The target is an SRPBCC family protein from Lolliginicoccus: MDITRHINAPVGRVWRIITDLDNAADVLDGITRIERLSGDGYEVGTRWRETRKMLGREASEEMWVTEVEAPHRTVVAAGHGSVSYETEFQLADSDGGTAVTMRFSARMPERRGLRKLADKAMVRLGTSLTRKAMEKDLYCIAREAEKTT

The starting design is a minibinder of 94 residues: DDDDEDALEELLEAAFYGGRYPYFFFAALFNDDDDDDDDDDDDKRDRRKFIRYFIEAAEDEIDDLRDDDDLDREEIEELEDAFRYILRILRRLQ

The site has a helical side and a sheet side. Along the target's helix, nonpolar Leu117, Ala118, Ala121, Met122, Leu125 and Leu129 lie among charged residues such as Arg124. The strands contribute Arg52, Met54, Arg57, Glu61, His80 and Tyr85, with Leu55 on a loop. The binder's first two helices reach both sides, its third runs from the target's Arg57 to Arg124, and its fourth rests on the target's helix.

All structures and changes in binding described here come from prediction, with nothing measured at the bench. Each design is made from, and compared with, the best so far, called the reference. Swaps always name binder residues.

The first design combines L11I, F54L and D68E, and the calculation strongly disfavors it. In the reference, the binder's Leu11 and Phe54 both touch the target's Met122, while its Asp68 forms a salt bridge with the target's Arg124. The new complex cannot be placed with confidence, so the responsible swap is unknown.

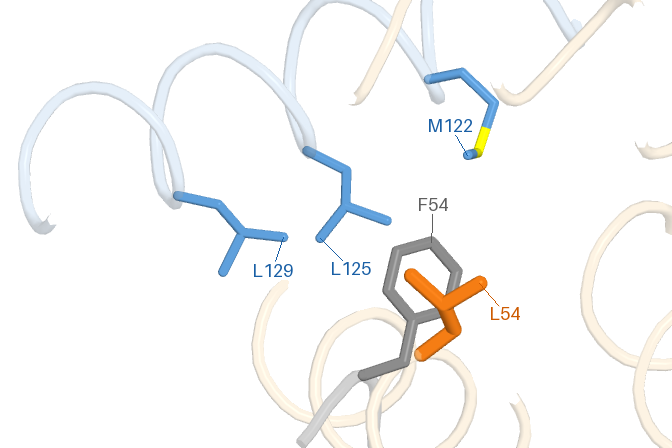
The F54L swap is shown near the target's Met122, Leu125 and Leu129, with the old side chain gray, the new one orange and target residues blue. Here and below, any dashes link polar atoms that lie close in one sampled model; the text follows the consensus of the predictions, so the two can differ.

A15G, L71S and L79I together are also heavily disfavored. The binder's Ala15 originally meets the target's Met122, and its Leu79 meets Lys120 and Ala121. Glycine and isoleucine generally suit helices less well than the residues they replace, but no reliable arrangement emerges in which to check that explanation.

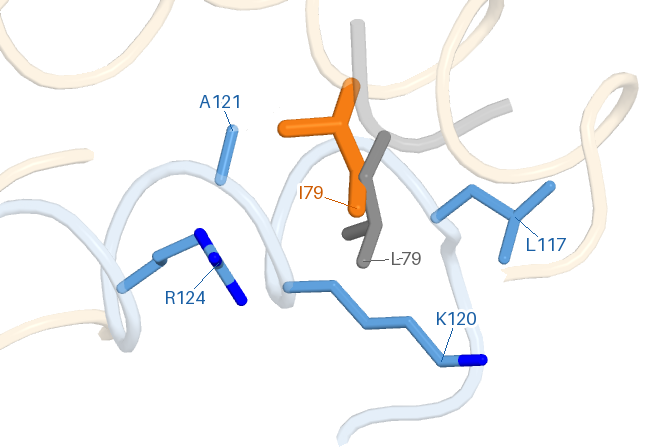
The L79I swap is shown with the target's Leu117, Lys120, Ala121 and Arg124.

The calculation disfavors Y17F with D46R and F50L. On the binder, Phe17 keeps most of tyrosine's contacts but loses the target's Val123, and Leu50 retains only Leu55. Arg46 replaces a salt bridge to the target's Arg57 with a meeting of positive charges, a plausible cost that is not tested alone.

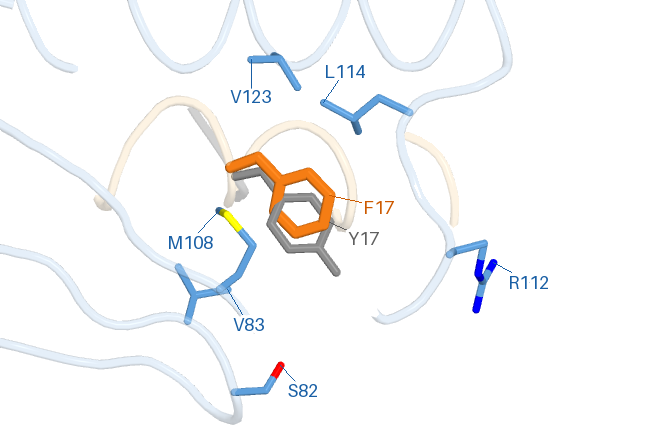
The Y17F swap is shown with the target's Val83, Met108, Leu114 and Val123.

F24Y, D43G and F50I leave predicted binding essentially unchanged. The hydroxyl-bearing Tyr24 of the binder adds a hydrogen bond to the target's Glu61. Meanwhile its Gly43 gives up a salt bridge to the target's Arg57, and its Ile50 keeps Leu55 but loses Met54 and Arg57. Gains and losses may cancel, and the starting design remains the reference.

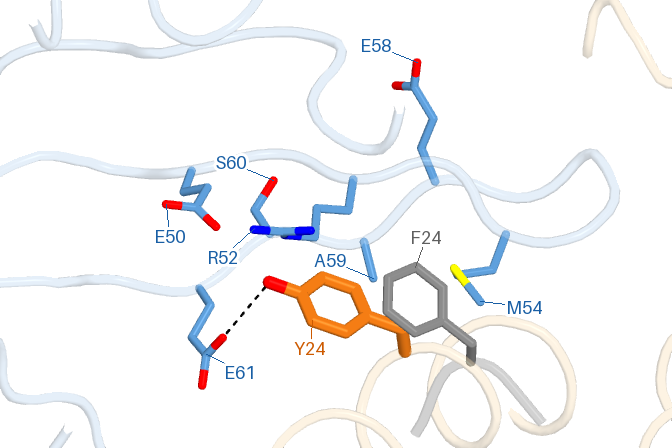
The F24Y swap is shown with the target's Arg52, Met54, Ala59 and Glu61.

Pairing F54M with A58I is favored by the calculation. Where the binder's Phe54 lay against the target's Met122, Leu125 and Leu129, methionine only grazes Leu125. One helical turn along, however, the binder's Ile58 settles against Leu125, which alanine scarcely reached. Nonpolar bulk may be better placed there, though the swaps are not separated. Both pass into the new reference.

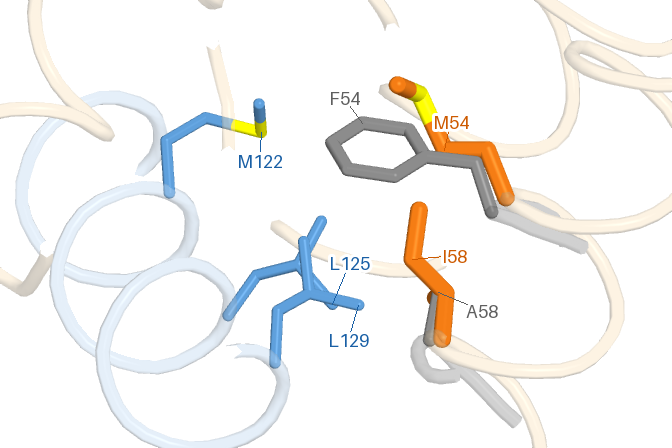
The F54M and A58I swaps are shown with the target's Met122, Leu125 and Leu129.

A design with E10L and L71V is disfavored. The binder's Leu10 finds the target's Met122, but the binder shifts, and its Leu11 loses both Ala118 and Met122. Its position 71 remains marginal to the interface. The new hydrophobic contact appears to displace existing ones.

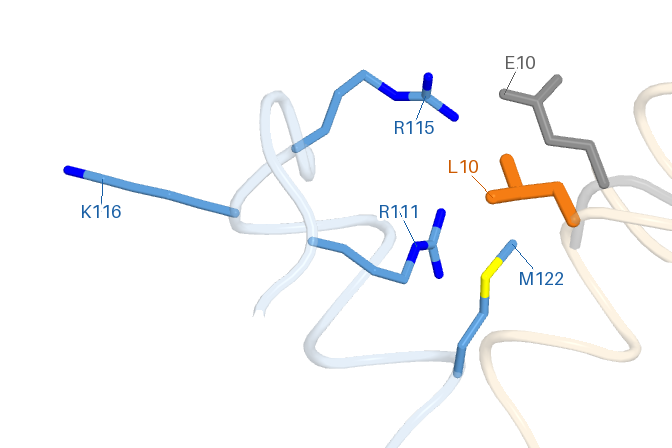
The E10L swap is shown with the target's Lys116 and Met122.

P22G with F25L is likewise disfavored by the calculation. The binder's position 22 only brushes the target's Gly126 either way, while its Leu25 trades the target's Met54 for Leu55 and Leu125. Farther off, its Tyr17 loses the target's Val83 and Leu114. Replacing rigid proline with flexible glycine may loosen this region.

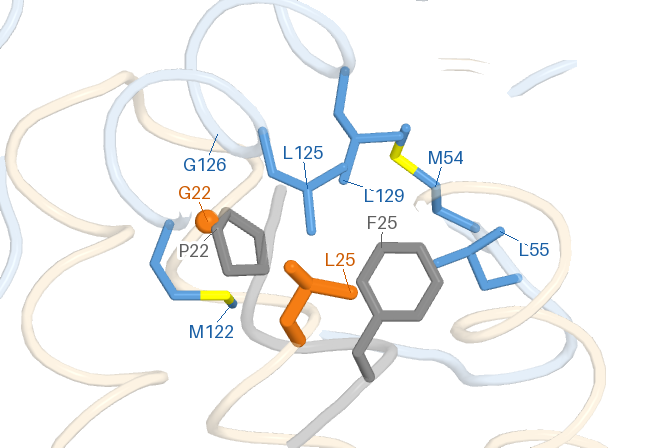
The F25L and P22G swaps are shown with the target's Met54, Leu55, Leu125, Gly126 and Leu129.

F16R and I58A produce a strongly disfavored design. The binder's Arg16 touches the target's Val83, but lacks phenylalanine's contact with His80 and its backbone hydrogen bond to Tyr85. The binder's Ala58 withdraws from the target's Leu125, and the backbone bond from its Gly18 to the target's Thr127 disappears. Either swap could contribute.

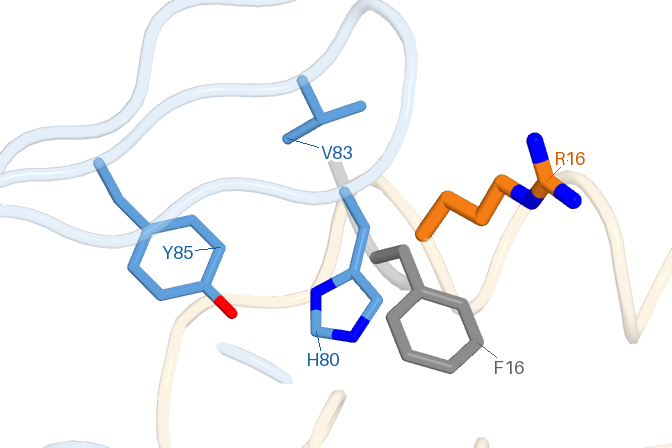
The F16R swap is shown with the target's His80, Val83 and Tyr85.

The calculation weighs heavily against A57M, L79A and I86V. The binder's Met57 gains the target's Ser128, Leu129 and Lys132. Yet its Ala79 hardly reaches the surface where leucine covered Lys120 and Ala121, and its Val86 loses Ala118. Thinning the fourth helix's nonpolar face may cost more than methionine adds.

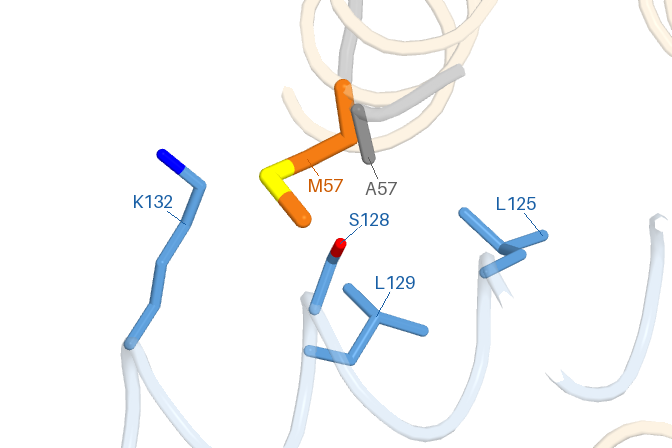
The A57M swap is shown with the target's Leu125, Ser128, Leu129 and Lys132.

With G19D, A28E and F50L, the design is disfavored. The binder's Glu28 gains a backbone hydrogen bond to the target's Arg57, and its Leu50 again holds only Leu55. The binder moves, however, and its positions 16 and 19 both lose their backbone bonds to the target's Tyr85. Aspartate may fit poorly in a turn that glycine negotiates easily.

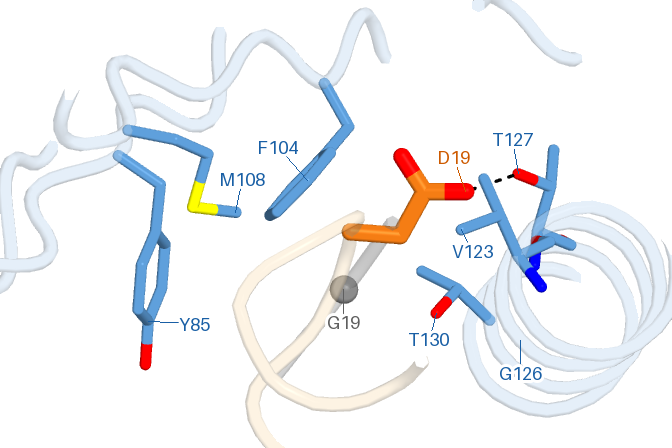
The G19D swap is shown with the target's Tyr85, Phe104, Gly126 and Thr127.

The calculation favors the combination of F16L, F24Y and K49R. The binder's Leu16 gives up the target's His80 but preserves the backbone bond to Tyr85. Its Tyr24 again hydrogen-bonds to the target's Glu61, and its Arg49 lies against the target's Leu55 and bonds to that residue's backbone, where lysine made little contact. These polar links plausibly help, although Tyr24 also appeared in the neutral design. All three swaps join the reference.

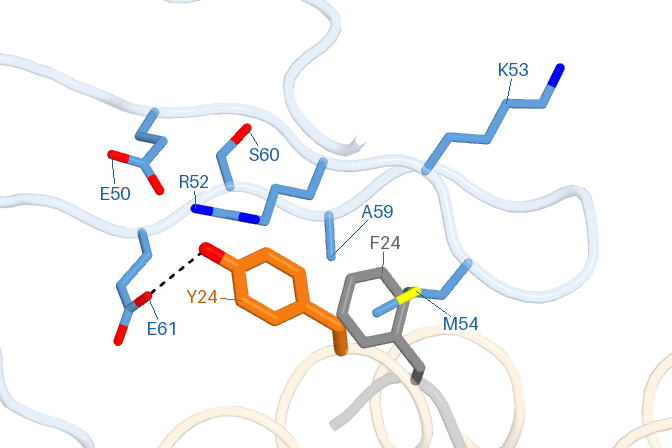
The F24Y swap is shown with the target's Arg52, Lys53, Met54, Ala59 and Glu61.

D34S, F50I and M54L are favored as well, and are carried forward as the reference. Their own contacts do not explain why: the binder's Ser34 and Leu54 have no lasting contact with the target, and its Ile50 meets Leu55 as phenylalanine did. Elsewhere, the binder's Arg20 and Tyr21 gain backbone hydrogen bonds to the target's Thr130, and its Ala28 gains one to Arg57, suggesting an indirect improvement in seating.

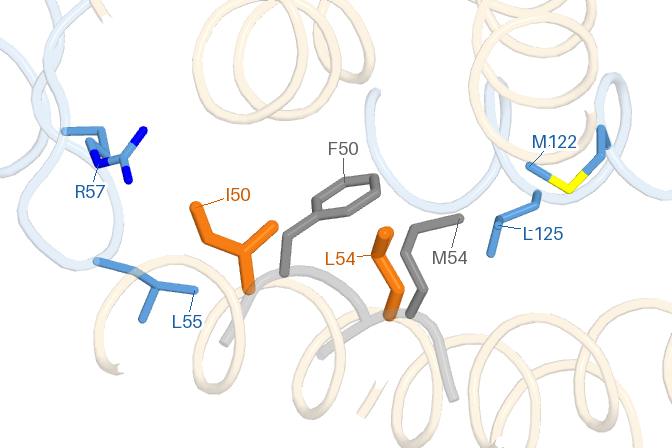
The F50I and M54L swaps are shown with the target's Leu55, Arg57, Met122 and Leu125.

A design carrying E13R, G18F and A28M is strongly disfavored. The binder's position 13 stays clear of the target. Its Phe18 touches the target's Val123 but forfeits glycine's backbone bond to Thr127, while its Met28 gains the target's Met54 and loses the backbone bond to Arg57. Larger side chains seem to prevent close backbone approach.

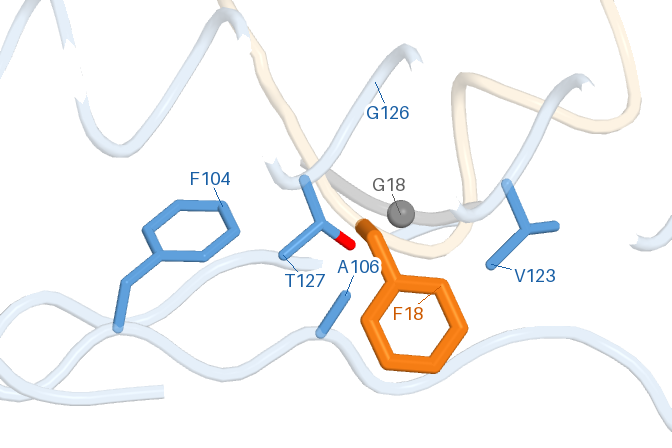
The G18F swap is shown with the target's Phe104, Val123, Gly126 and Thr127.

G18F with D43G and L87I is also disfavored by a wide margin. The binder's positions 43 and 87 have little or no target contact before or after. Its Phe18 now lies on the target's Met122, Leu125 and Gly126, with a backbone bond to Thr130 instead of Thr127. Its Leu11, Ala14 and Ala15 each lose a partner, as though the ring dislodges the first helix.

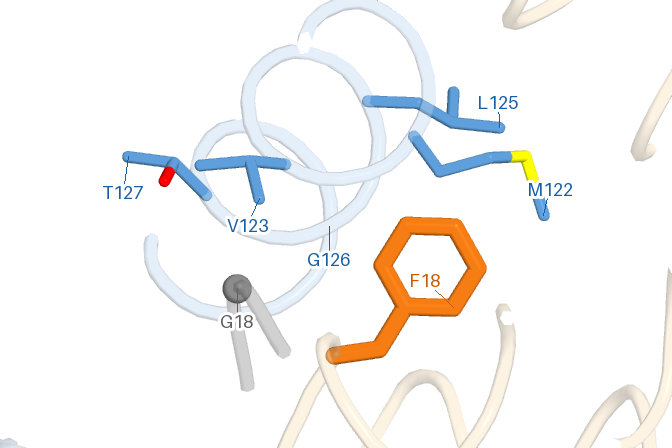
The G18F swap is shown with the target's Met122, Leu125, Gly126 and Thr127.

The calculation disfavors A14P with F25Y. The binder's Pro14 still touches the target's Asp119, and its Tyr25 exchanges the target's Leu129 for Leu55. Its Leu11, however, leaves the target's Ala118 and Met122. Proline lacks the amide hydrogen needed within a helix and may distort the preceding turn.

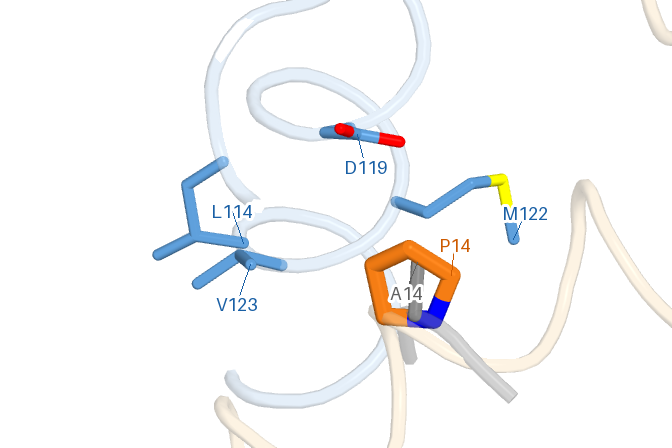
The A14P swap is shown with the target's Leu114, Asp119, Met122 and Val123.

G18F and A28M, without E13R, are still strongly disfavored. The binder's backbone bonds from position 18 to the target's Thr127 and from position 28 to Arg57 are again absent, and its Tyr17 loses Val83 and Leu114. Phe18 is common to three sharply disfavored designs, making it the likeliest cause, though it never appears alone.

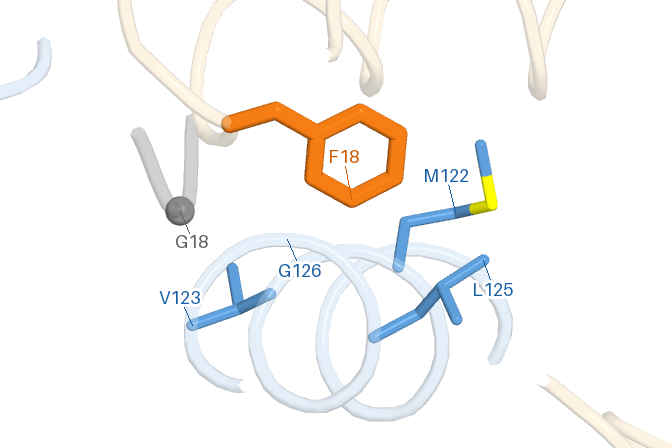
The G18F swap is shown with the target's Met122, Val123, Leu125 and Gly126, the old binder being laid onto the new pose.

Combining A14P with Y85W is disfavored by the calculation. The binder's Trp85 makes fuller contact with the target's Ala118 than tyrosine did, and its Pro14 keeps Asp119. Once more its Leu11 loses the target's Ala118 and Met122, which strengthens the suspicion that proline disturbs this helix.

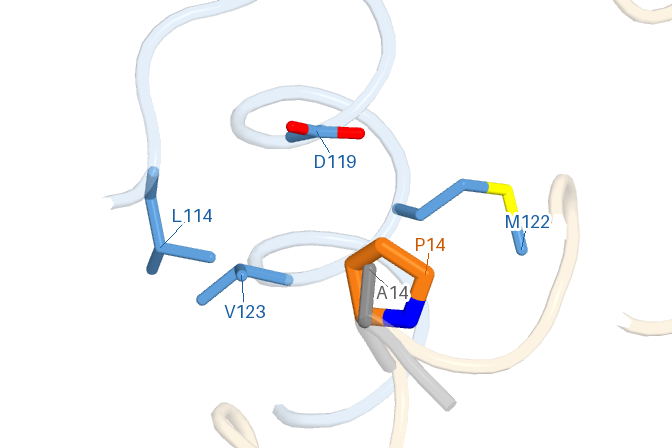
The A14P swap is shown with the target's Leu114, Asp119, Met122 and Val123.

The best design overall is therefore the reference established by D34S, F50I and M54L. It differs from the start by F16L, F24Y, D34S, K49R, F50I, F54L and A58I, and the calculation favors it strongly over the start, with a confidently modelled interface.

Its sequence is: DDDDEDALEELLEAALYGGRYPYYFFAALFNDDSDDDDDDDDDKRDRRRIIRYLIEAIEDEIDDLRDDDDLDREEIEELEDAFRYILRILRRLQ

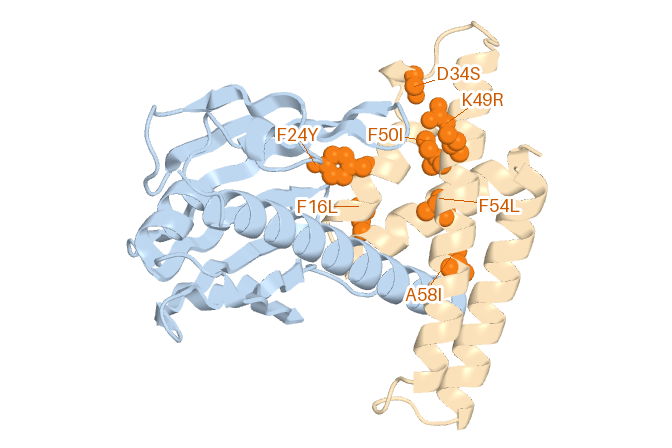
The whole final complex is shown with the target pale blue, the binder pale orange and side chains that differ from the start as orange spheres.

Against this target, the predictions favor nonpolar cover for the helix. The binder's Leu11, Ala15 and Ile86 meet the target's Met122, its Leu79 and Phe83 meet Ala121, and its Ile58 meets Leu125. Aromatic bulk is dispensable at binder positions 16, 50 and 54, where aliphatic side chains serve in the best design.

They also favor close backbone approach. Glycines at binder positions 18 and 19, together with Leu16, accompany hydrogen bonds to the target's Thr127 and Tyr85, and small Ala28 approaches its Arg57. Nearby, the binder's Tyr17 and Phe25 cover nonpolar patches, and its Arg20 and Tyr24 offer a positive charge and a hydroxyl to the target's Glu61. Acidic side chains on the binder suit the target's arginines, with Asp46 facing Arg57, and Glu61 and Asp68 facing Arg124.

Since swaps always come in groups, the cautions are inferences. The predictions argue against a bulky ring at binder position 18, aspartate at 19, proline at 14, positive charge at 16 or 46, and trimming the side chains at 58, 79 and 86. They give little support to a new hydrophobic contact that comes at the expense of those already seating the binder.